The target was a C-methyltransferase domain-containing protein from Okeania.

Target sequence, possibly a single domain of the protein: MGAVPATTSAKEESKIISEVENIGDGAVKFNHLFNQLINKWQQKFDEITKKHQKVVVWGAGSKGVTFLTLFKKYNDIEYVVDLNSRKQGMYIGGAGQKIVSPEFLKDYQPEIIIIMNPIYEQEIRQLTYHLGLKSEFILV

Starting nanobody, numbered sequentially along the chain rather than by an antibody scheme: DVQLQASGGGSVQAGGSLRLSCVASQNTENFLATGWYRQVPGSQRERVALILSSIILYAGSVEGRFTISRDNAKNSIYLQMNNLKPEDSAVYYCRALHDHEYWGQGTQVTVSS

Here is the predicted structure of the unmutated complex.
Amino acid sequence: MGAVPATTSAKEESKIISEVENIGDGAVKFNHLFNQLINKWQQKFDEITKKHQKVVVWGAGSKGVTFLTLFKKYNDIEYVVDLNSRKQGMYIGGAGQKIVSPEFLKDYQPEIIIIMNPIYEQEIRQLTYHLGLKSEFILV
Amino acid sequence: DVQLQASGGGSVQAGGSLRLSCVASQNTENFLATGWYRQVPGSQRERVALILSSIILYAGSVEGRFTISRDNAKNSIYLQMNNLKPEDSAVYYCRALHDHEYWGQGTQVTVSS
């Protein structure tokens, strides 16, 4: 089956899930691509857990919420970075991560930053460098 | 969705000053980056000044001479350019990085010796 069962439940509203339901005739190829995505990140989170690394997600928009919801059971991510001051201090619905400012990372010192919007990569690298971080970056 | 309009360019003798303005169609306070770039014909655009979250960055060639600022009440980003040199001559563009990358139209700065 091409559809993700979780999309029929508590509304893990996500760009990925919505795009899945629009694929139609690609059901077999979608299942393969979706499984590749799941396997890739399960392996990555397994490595992170074994190394006791701290990870944050950058971006509390719909893509970030979707990502955190899909992988909730596979990771220990506690924080999501967002520049919108009205979001900071709030929590991701369903997934439970706290939304923080970039300045929070000076104290938290994550080893890995997952960037939800690749167009931000250079700017995030520059900002985190000035914050004193030595993080690795993963683009989604 | 975000429109940027740059202005304030002109001609000035070396040592002079100009102030560039960029008016955005919405508040840019929560954008990851807002800033100014410049381009000489035949070259790539180069970064001049950037507001990156809470941090301000300058190209080495303009540090100490240029000042970027933002007025959120007016949805505006400014570039105060002091002690201008002929090598500062270029078309200046404002840029905002939010959900997408947005560019203003250019404003010409010409510095004569």

Every structure here was computed, and the effect of each mutation was judged from a model's assessment of the interface, with nothing measured in the lab.

## Mutant 1: L52V

We began in CDR2 of the binder with L52V, which was predicted to bind more weakly than the parent sequence. L52 had rested against E123, Q126 and L127, all on one helix of the target. Valine is also hydrophobic, but it is shorter and branches closer to the backbone, so it may have lacked the reach to cover that surface. The model could not place this mutant with confidence, so we had no new contacts to check the idea against. We kept the leucine.

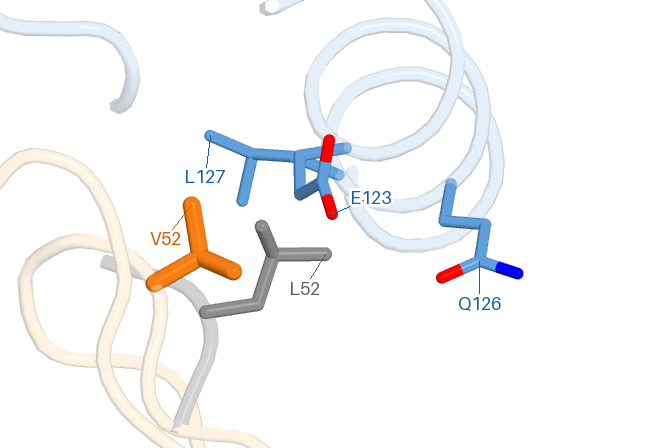
L52V beside target residues E123, Q126 and L127, with the old side chain in gray, the new one in orange and the target's residues in blue. Here and below, any dashes link polar atoms that lie close in one sampled model; the description keeps to bonds found in a majority of the models.

## Mutant 2: S53I

One position further along CDR2, S53I also ranked worse. The small serine had lain against the target's L127, and you might think a hydrophobic side chain would suit such a neighbor. With isoleucine, however, the position of the binder became uncertain. Perhaps this particular side chain was too long for the space available. The serine stayed.

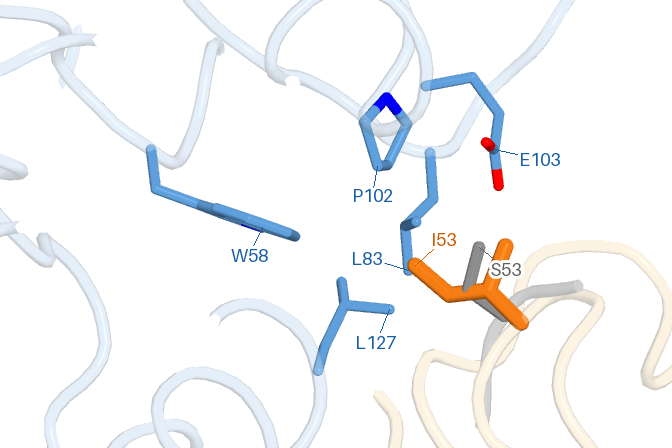
S53I with target residues W58, L83, P102, E103 and L127.

## Mutant 3: H98Y

In CDR3, H98Y made the nanobody less likely to bind, by the model. H98 had formed a backbone hydrogen bond with the target's Y120. Tyrosine has the same backbone atoms and could in principle have done likewise, so the old contact did not explain the result, and the mutant gave no reliable complex to inspect. We left the histidine in place.

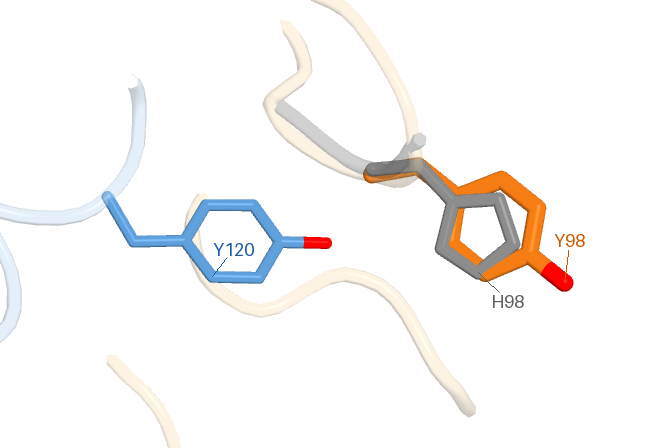
H98Y and the target's Y120.

## Mutant 4: L57S

Back in CDR2, L57S was expected to reduce affinity. In the parent sequence, L57 leaned on the ring of the target's H130. Serine offers much less nonpolar surface and brings a hydroxyl that needs a partner or water. Losing that hydrophobic bulk was a plausible cause, although the mutant's binding mode was too uncertain to confirm it. The mutation was dropped.

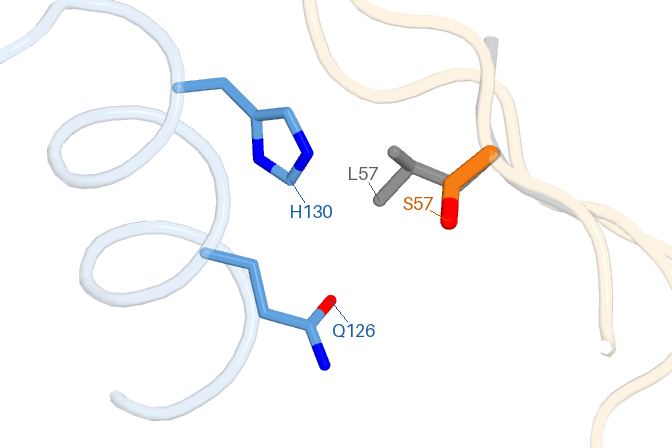
L57S laid onto the parent's pose, with target residues Q126 and H130.

## Mutant 5: L57T

At the same position, L57T was predicted to diminish binding as well. Threonine has a methyl group that serine lacks, but it is still short and polar compared with the leucine that had reached the target's H130. Again no dependable arrangement of the two proteins emerged. Together, these mutants suggested that position 57 needed a larger, more hydrophobic side chain, and L57 remained.

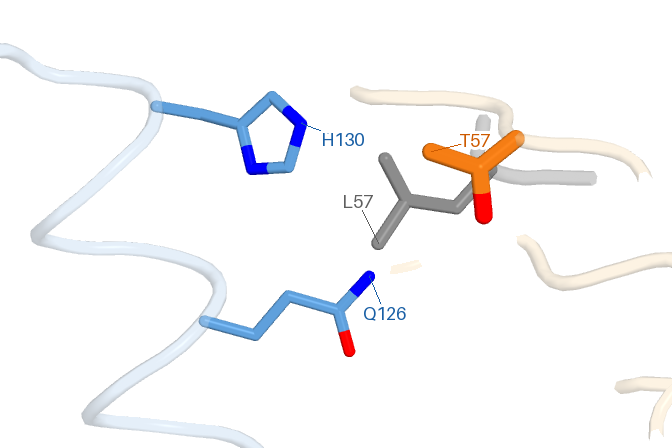
L57T near target residues Q126 and H130.

## Mutant 6: L32W

Turning to CDR1, L32W ranked about level with the parent sequence. L32 had been tucked against the target's L83, Y120 and E123. Tryptophan kept those partners and extended to I124, so this largely hydrophobic patch evidently had room for a big ring in the model.

The rest of the interface shifted around it. The binder's L50 came up against the target's E123, and its L57 met Q126 and L127. Meanwhile, the binder's N30 left the target's N84, L52 left Q126, and S53 left L127. The gains and losses may simply have cancelled, and we stayed with leucine.

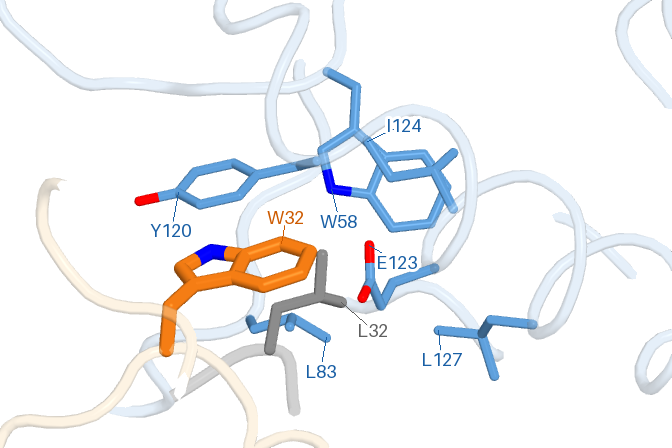
L32W among target residues W58, L83, Y120, E123, I124 and L127.

## Mutant 7: L32I

With L32I, the nanobody was predicted to bind more weakly. Notice that isoleucine has exactly the same atoms as leucine, with the branch moved next to the backbone. That could have drawn its bulk away from the target's L83, Y120 and E123, which both leucine and tryptophan had reached. No trustworthy complex was available to test this, but hydrophobicity alone did not appear to be enough. L32 was retained.

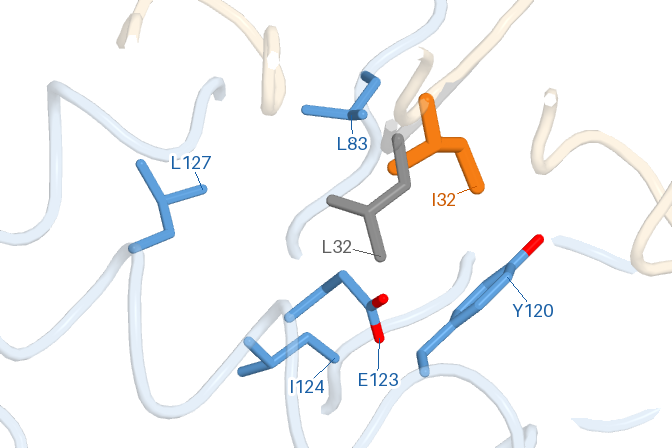
L32I laid onto the parent's pose, with target residues L83, Y120, E123, I124 and L127.

## Mutant 8: R95N

Next came R95N in CDR3, which ranked worse. R95 had formed a salt bridge with the target's E123, a glutamate that the binder's L32, L52 and L97 also crowded around. A charge partly shielded from water benefits from an opposite charge nearby, and asparagine is both neutral and much shorter than arginine. The model no longer settled on a clear binding mode, probably because that pairing was gone. We kept the arginine.

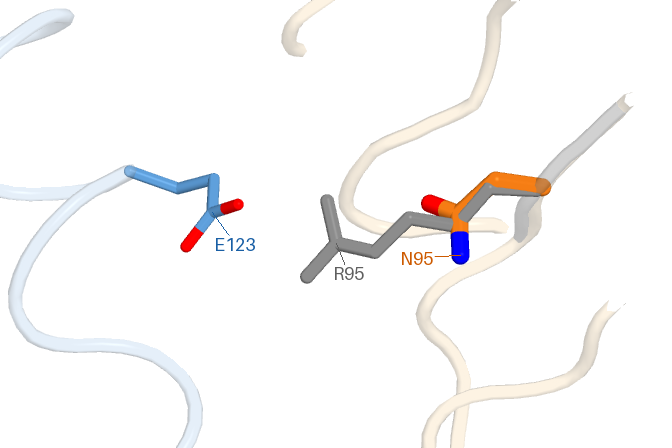
R95N laid onto the parent's pose, with the target's E123.

## Mutant 9: L52F

Returning to CDR2, L52F was less likely to bind, by the model, than the parent sequence. A rigid aromatic ring replaced the leucine that had fitted against the target's E123, Q126 and L127, and the predicted placement became unreliable. Since both the smaller valine and the larger phenylalanine had fared worse, the likeliest reading was that this spot depended on a close match of size and shape. Leucine held its place.

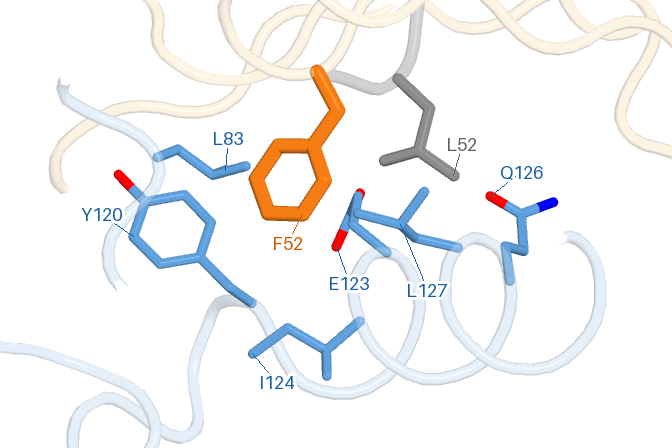
L52F with target residues L83, Y120, E123, I124, Q126 and L127.

## Mutant 10: A33S

In CDR1, A33S was predicted to boost binding. Alanine had only grazed the target's E123, and serine did much the same, so the contacts offered no clear explanation. Chemically, a small hydroxyl is a reasonable neighbor for a carboxylate, because it can donate a hydrogen bond while taking up little extra room. No such bond appeared in this structure, though. A33S was carried forward, and this mutant became the parent sequence.

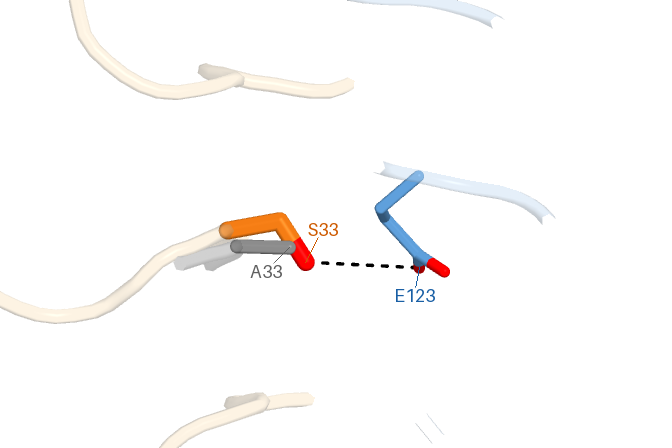
A33S beside the target's E123.

## Mutant 11: I55N

On that new background, the CDR2 mutation I55N was expected to reduce affinity. I55 had lain against the target's L127 and H130. Asparagine stayed in contact with both and added a hydrogen bond to E103. Elsewhere, the binder's S33 settled against the target's E123, while S53 lost touch with L127.

So here an extra hydrogen bond came with a poorer prediction. An amide gives up good interactions with water when it enters an interface, and it was probably a worse partner for L127 than the isoleucine had been. We kept I55.

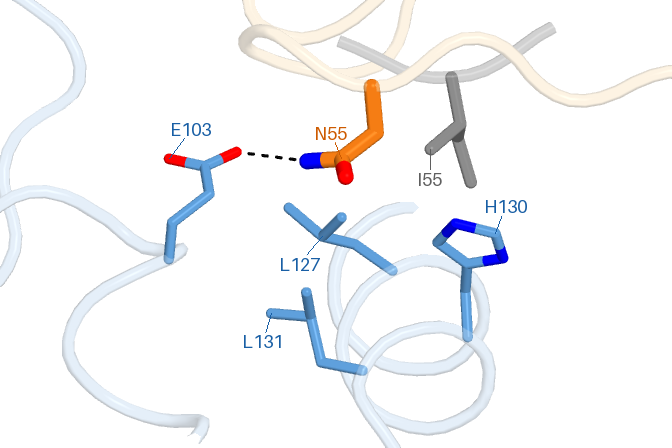
I55N with target residues E103, L127, H130 and L131.

## Mutant 12: L57I

L57I left predicted binding essentially unchanged. In the current parent sequence, this CDR2 leucine only brushed the target's Q126. Isoleucine sat more firmly against that residue, and over in CDR1, N30 gained a hydrogen bond to the backbone of the target's S85, but neither brought a net benefit. Isoleucine branches near the backbone just as threonine does, so threonine's earlier trouble seemed more a matter of size or polarity than of branching. The parent sequence stood.

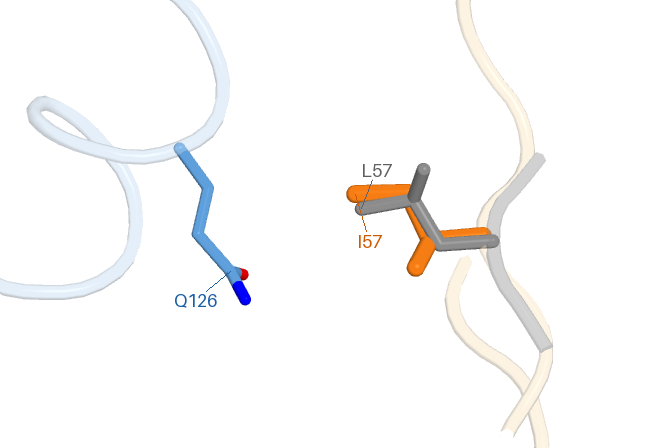
L57I and the target's Q126.

## Mutant 13: S53V

Also in CDR2, S53V was predicted to bind far more tightly. Serine had contacted only the target's L127. Valine kept that contact and also reached L83, placing a compact hydrophobic group between a helix and a loop of the target. Covering those leucines with methyl groups in place of a hydroxyl was a likely source of the gain.

Recall that isoleucine, just one carbon larger, had ranked worse here. That hinted at a tight size limit, although isoleucine had been tried before A33S was present, so the comparison was imperfect. The parent sequence now carried A33S+S53V.

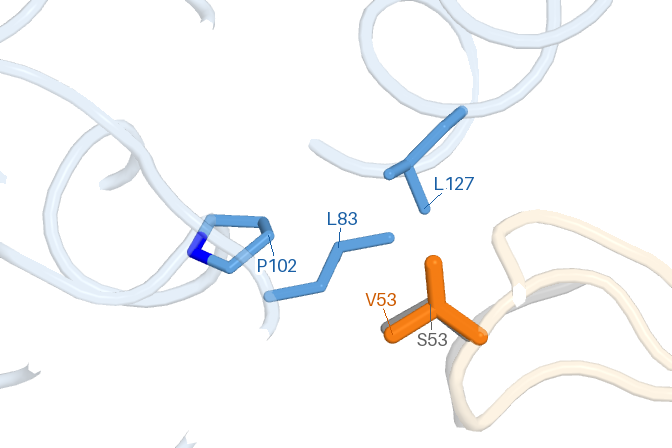
S53V with target residues L83, P102 and L127.

## Mutant 14: D99F

In CDR3, D99F was expected to enhance affinity. The aspartate had hovered at the margin of the target's N117, I119 and Y120. With phenylalanine in its place, the residue formed backbone hydrogen bonds with N117 and Y120.

The phenyl ring itself could not have made those bonds, so its effect was probably indirect. Removing a negative charge beside a fairly hydrophobic surface, or changing the loop's preferred shape, may have let the backbone draw closer. We could not separate those possibilities with this mutant. D99F was adopted, making the parent sequence A33S+S53V+D99F.

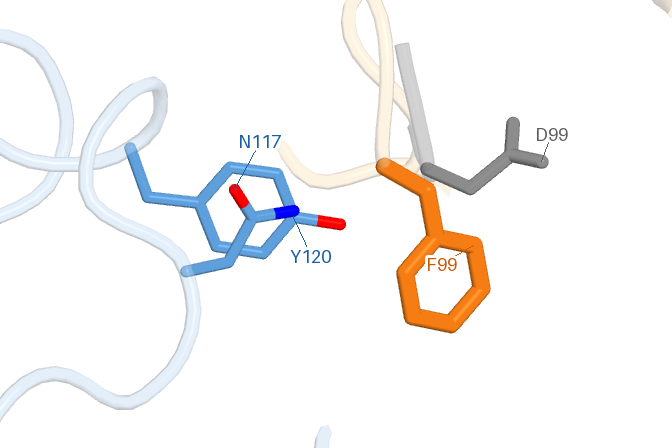
D99F with target residues N117 and Y120.

## Mutant 15: L97V

Nearby in CDR3, L97V ranked far worse. L97 had stretched across the target's I119, Y120 and E123, whereas valine held on to Y120 alone. This time we could see the lost contacts directly, and the shorter side chain apparently could not span that part of the helix. Swapping one hydrophobic residue for another can look conservative and still matter a great deal when the interface uses the tip of the side chain. The leucine stayed.

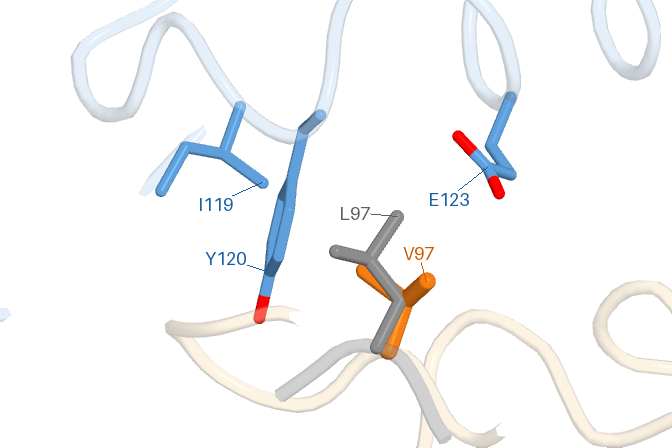
L97V facing target residues I119, Y120 and E123.

## Mutant 16: L57M

For L57M, the predicted affinity was about the same as the parent's. Leucine now made only glancing contact with the target's Q126 and H130, and the flexible methionine merely skimmed Q126. The binder's V53 also slipped away from the target's L127, without an evident penalty. This CDR2 position therefore seemed to accept several sizeable hydrophobic residues, even though the small polar ones had done poorly in the starting design. With nothing gained, we kept L57.

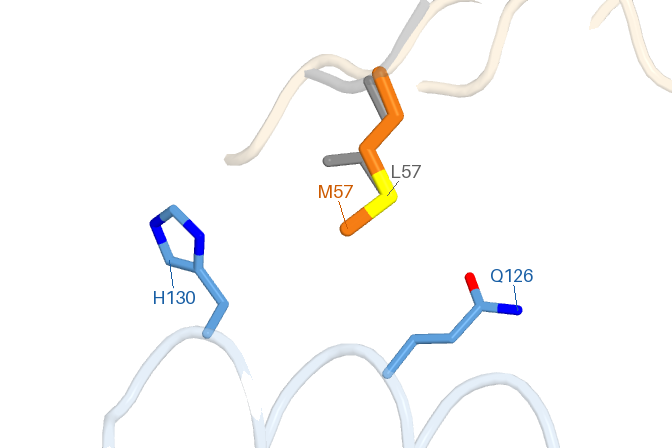
L57M near target residues Q126 and H130.

## Mutant 17: S54H

S54H, in CDR2, was predicted to diminish binding. Serine had been hydrogen bonded to the target's E103, while histidine lost that bond and made only faint contact with the glutamate. Histidine can donate a hydrogen bond too, but only if its ring is at the proper distance and angle. The short serine presumably suited that geometry better, and it was retained.

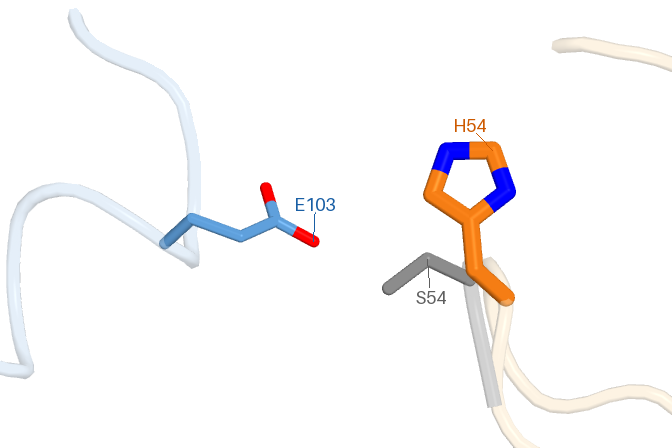
S54H beside the target's E103.

## Mutant 18: L32A

In CDR1, L32A left the nanobody far less likely to bind, by the model. Cutting leucine back to a methyl group removed most of the side chain that had met the target's L83, Y120 and E123, and the complex could no longer be predicted with any assurance. With tryptophan tolerated and isoleucine disfavored, this suggested that position 32 needed hydrophobic bulk extending well out from the backbone. The mutation was not kept.

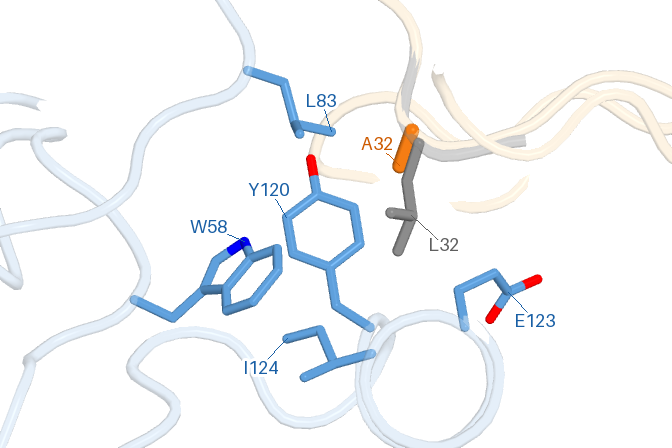
L32A with target residues W58, L83, Y120, E123 and I124.

## The final design

The best design overall was A33S+S53V+D99F, which was predicted to bind far more tightly than the starting nanobody, with a confidently modelled interface.

Its sequence was: DVQLQASGGGSVQAGGSLRLSCVASQNTENFLSTGWYRQVPGSQRERVALILVSIILYAGSVEGRFTISRDNAKNSIYLQMNNLKPEDSAVYYCRALHFHEYWGQGTQVTVSS

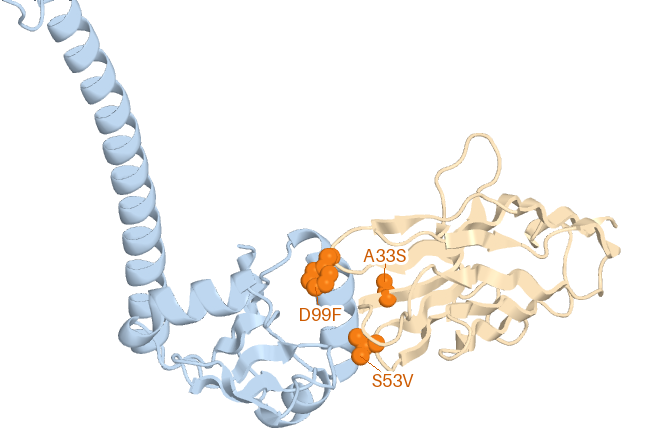
The whole final complex, with the target in pale blue, the binder in pale orange and the side chains that differ from the start as orange spheres.

So what did this target want from a binder? Above all, the predictions favored well-fitted hydrophobic side chains along the target's helical surface from I119 to H130 and against the neighboring L83. The binder's L32, L52, I55 and L97 supplied them, and a compact valine at 53, touching L83 and L127, gave the largest predicted gain. Position 57 was more permissive, accepting leucine, isoleucine or methionine.

The predictions also favored specific partners for the target's glutamates. E123 paired with the binder's R95 and, in the final structure, accepted a hydrogen bond from S33, while E103 bonded to S54. Phenylalanine was preferred to aspartate at 99, where backbone hydrogen bonds linked CDR3 to the target's N117 and Y120. The binder's N30 against N84 and its framework R47 bonded to Q126 completed the interface, though neither was mutated.

The changes to avoid, by these predictions, were shortening the leucines at 32, 52 or 97, putting isoleucine at 32, introducing small polar residues at 55 or 57, and giving up the arginine at 95. Larger replacements at 52, 54 and 98 were also disfavored, as was going beyond valine to isoleucine at 53.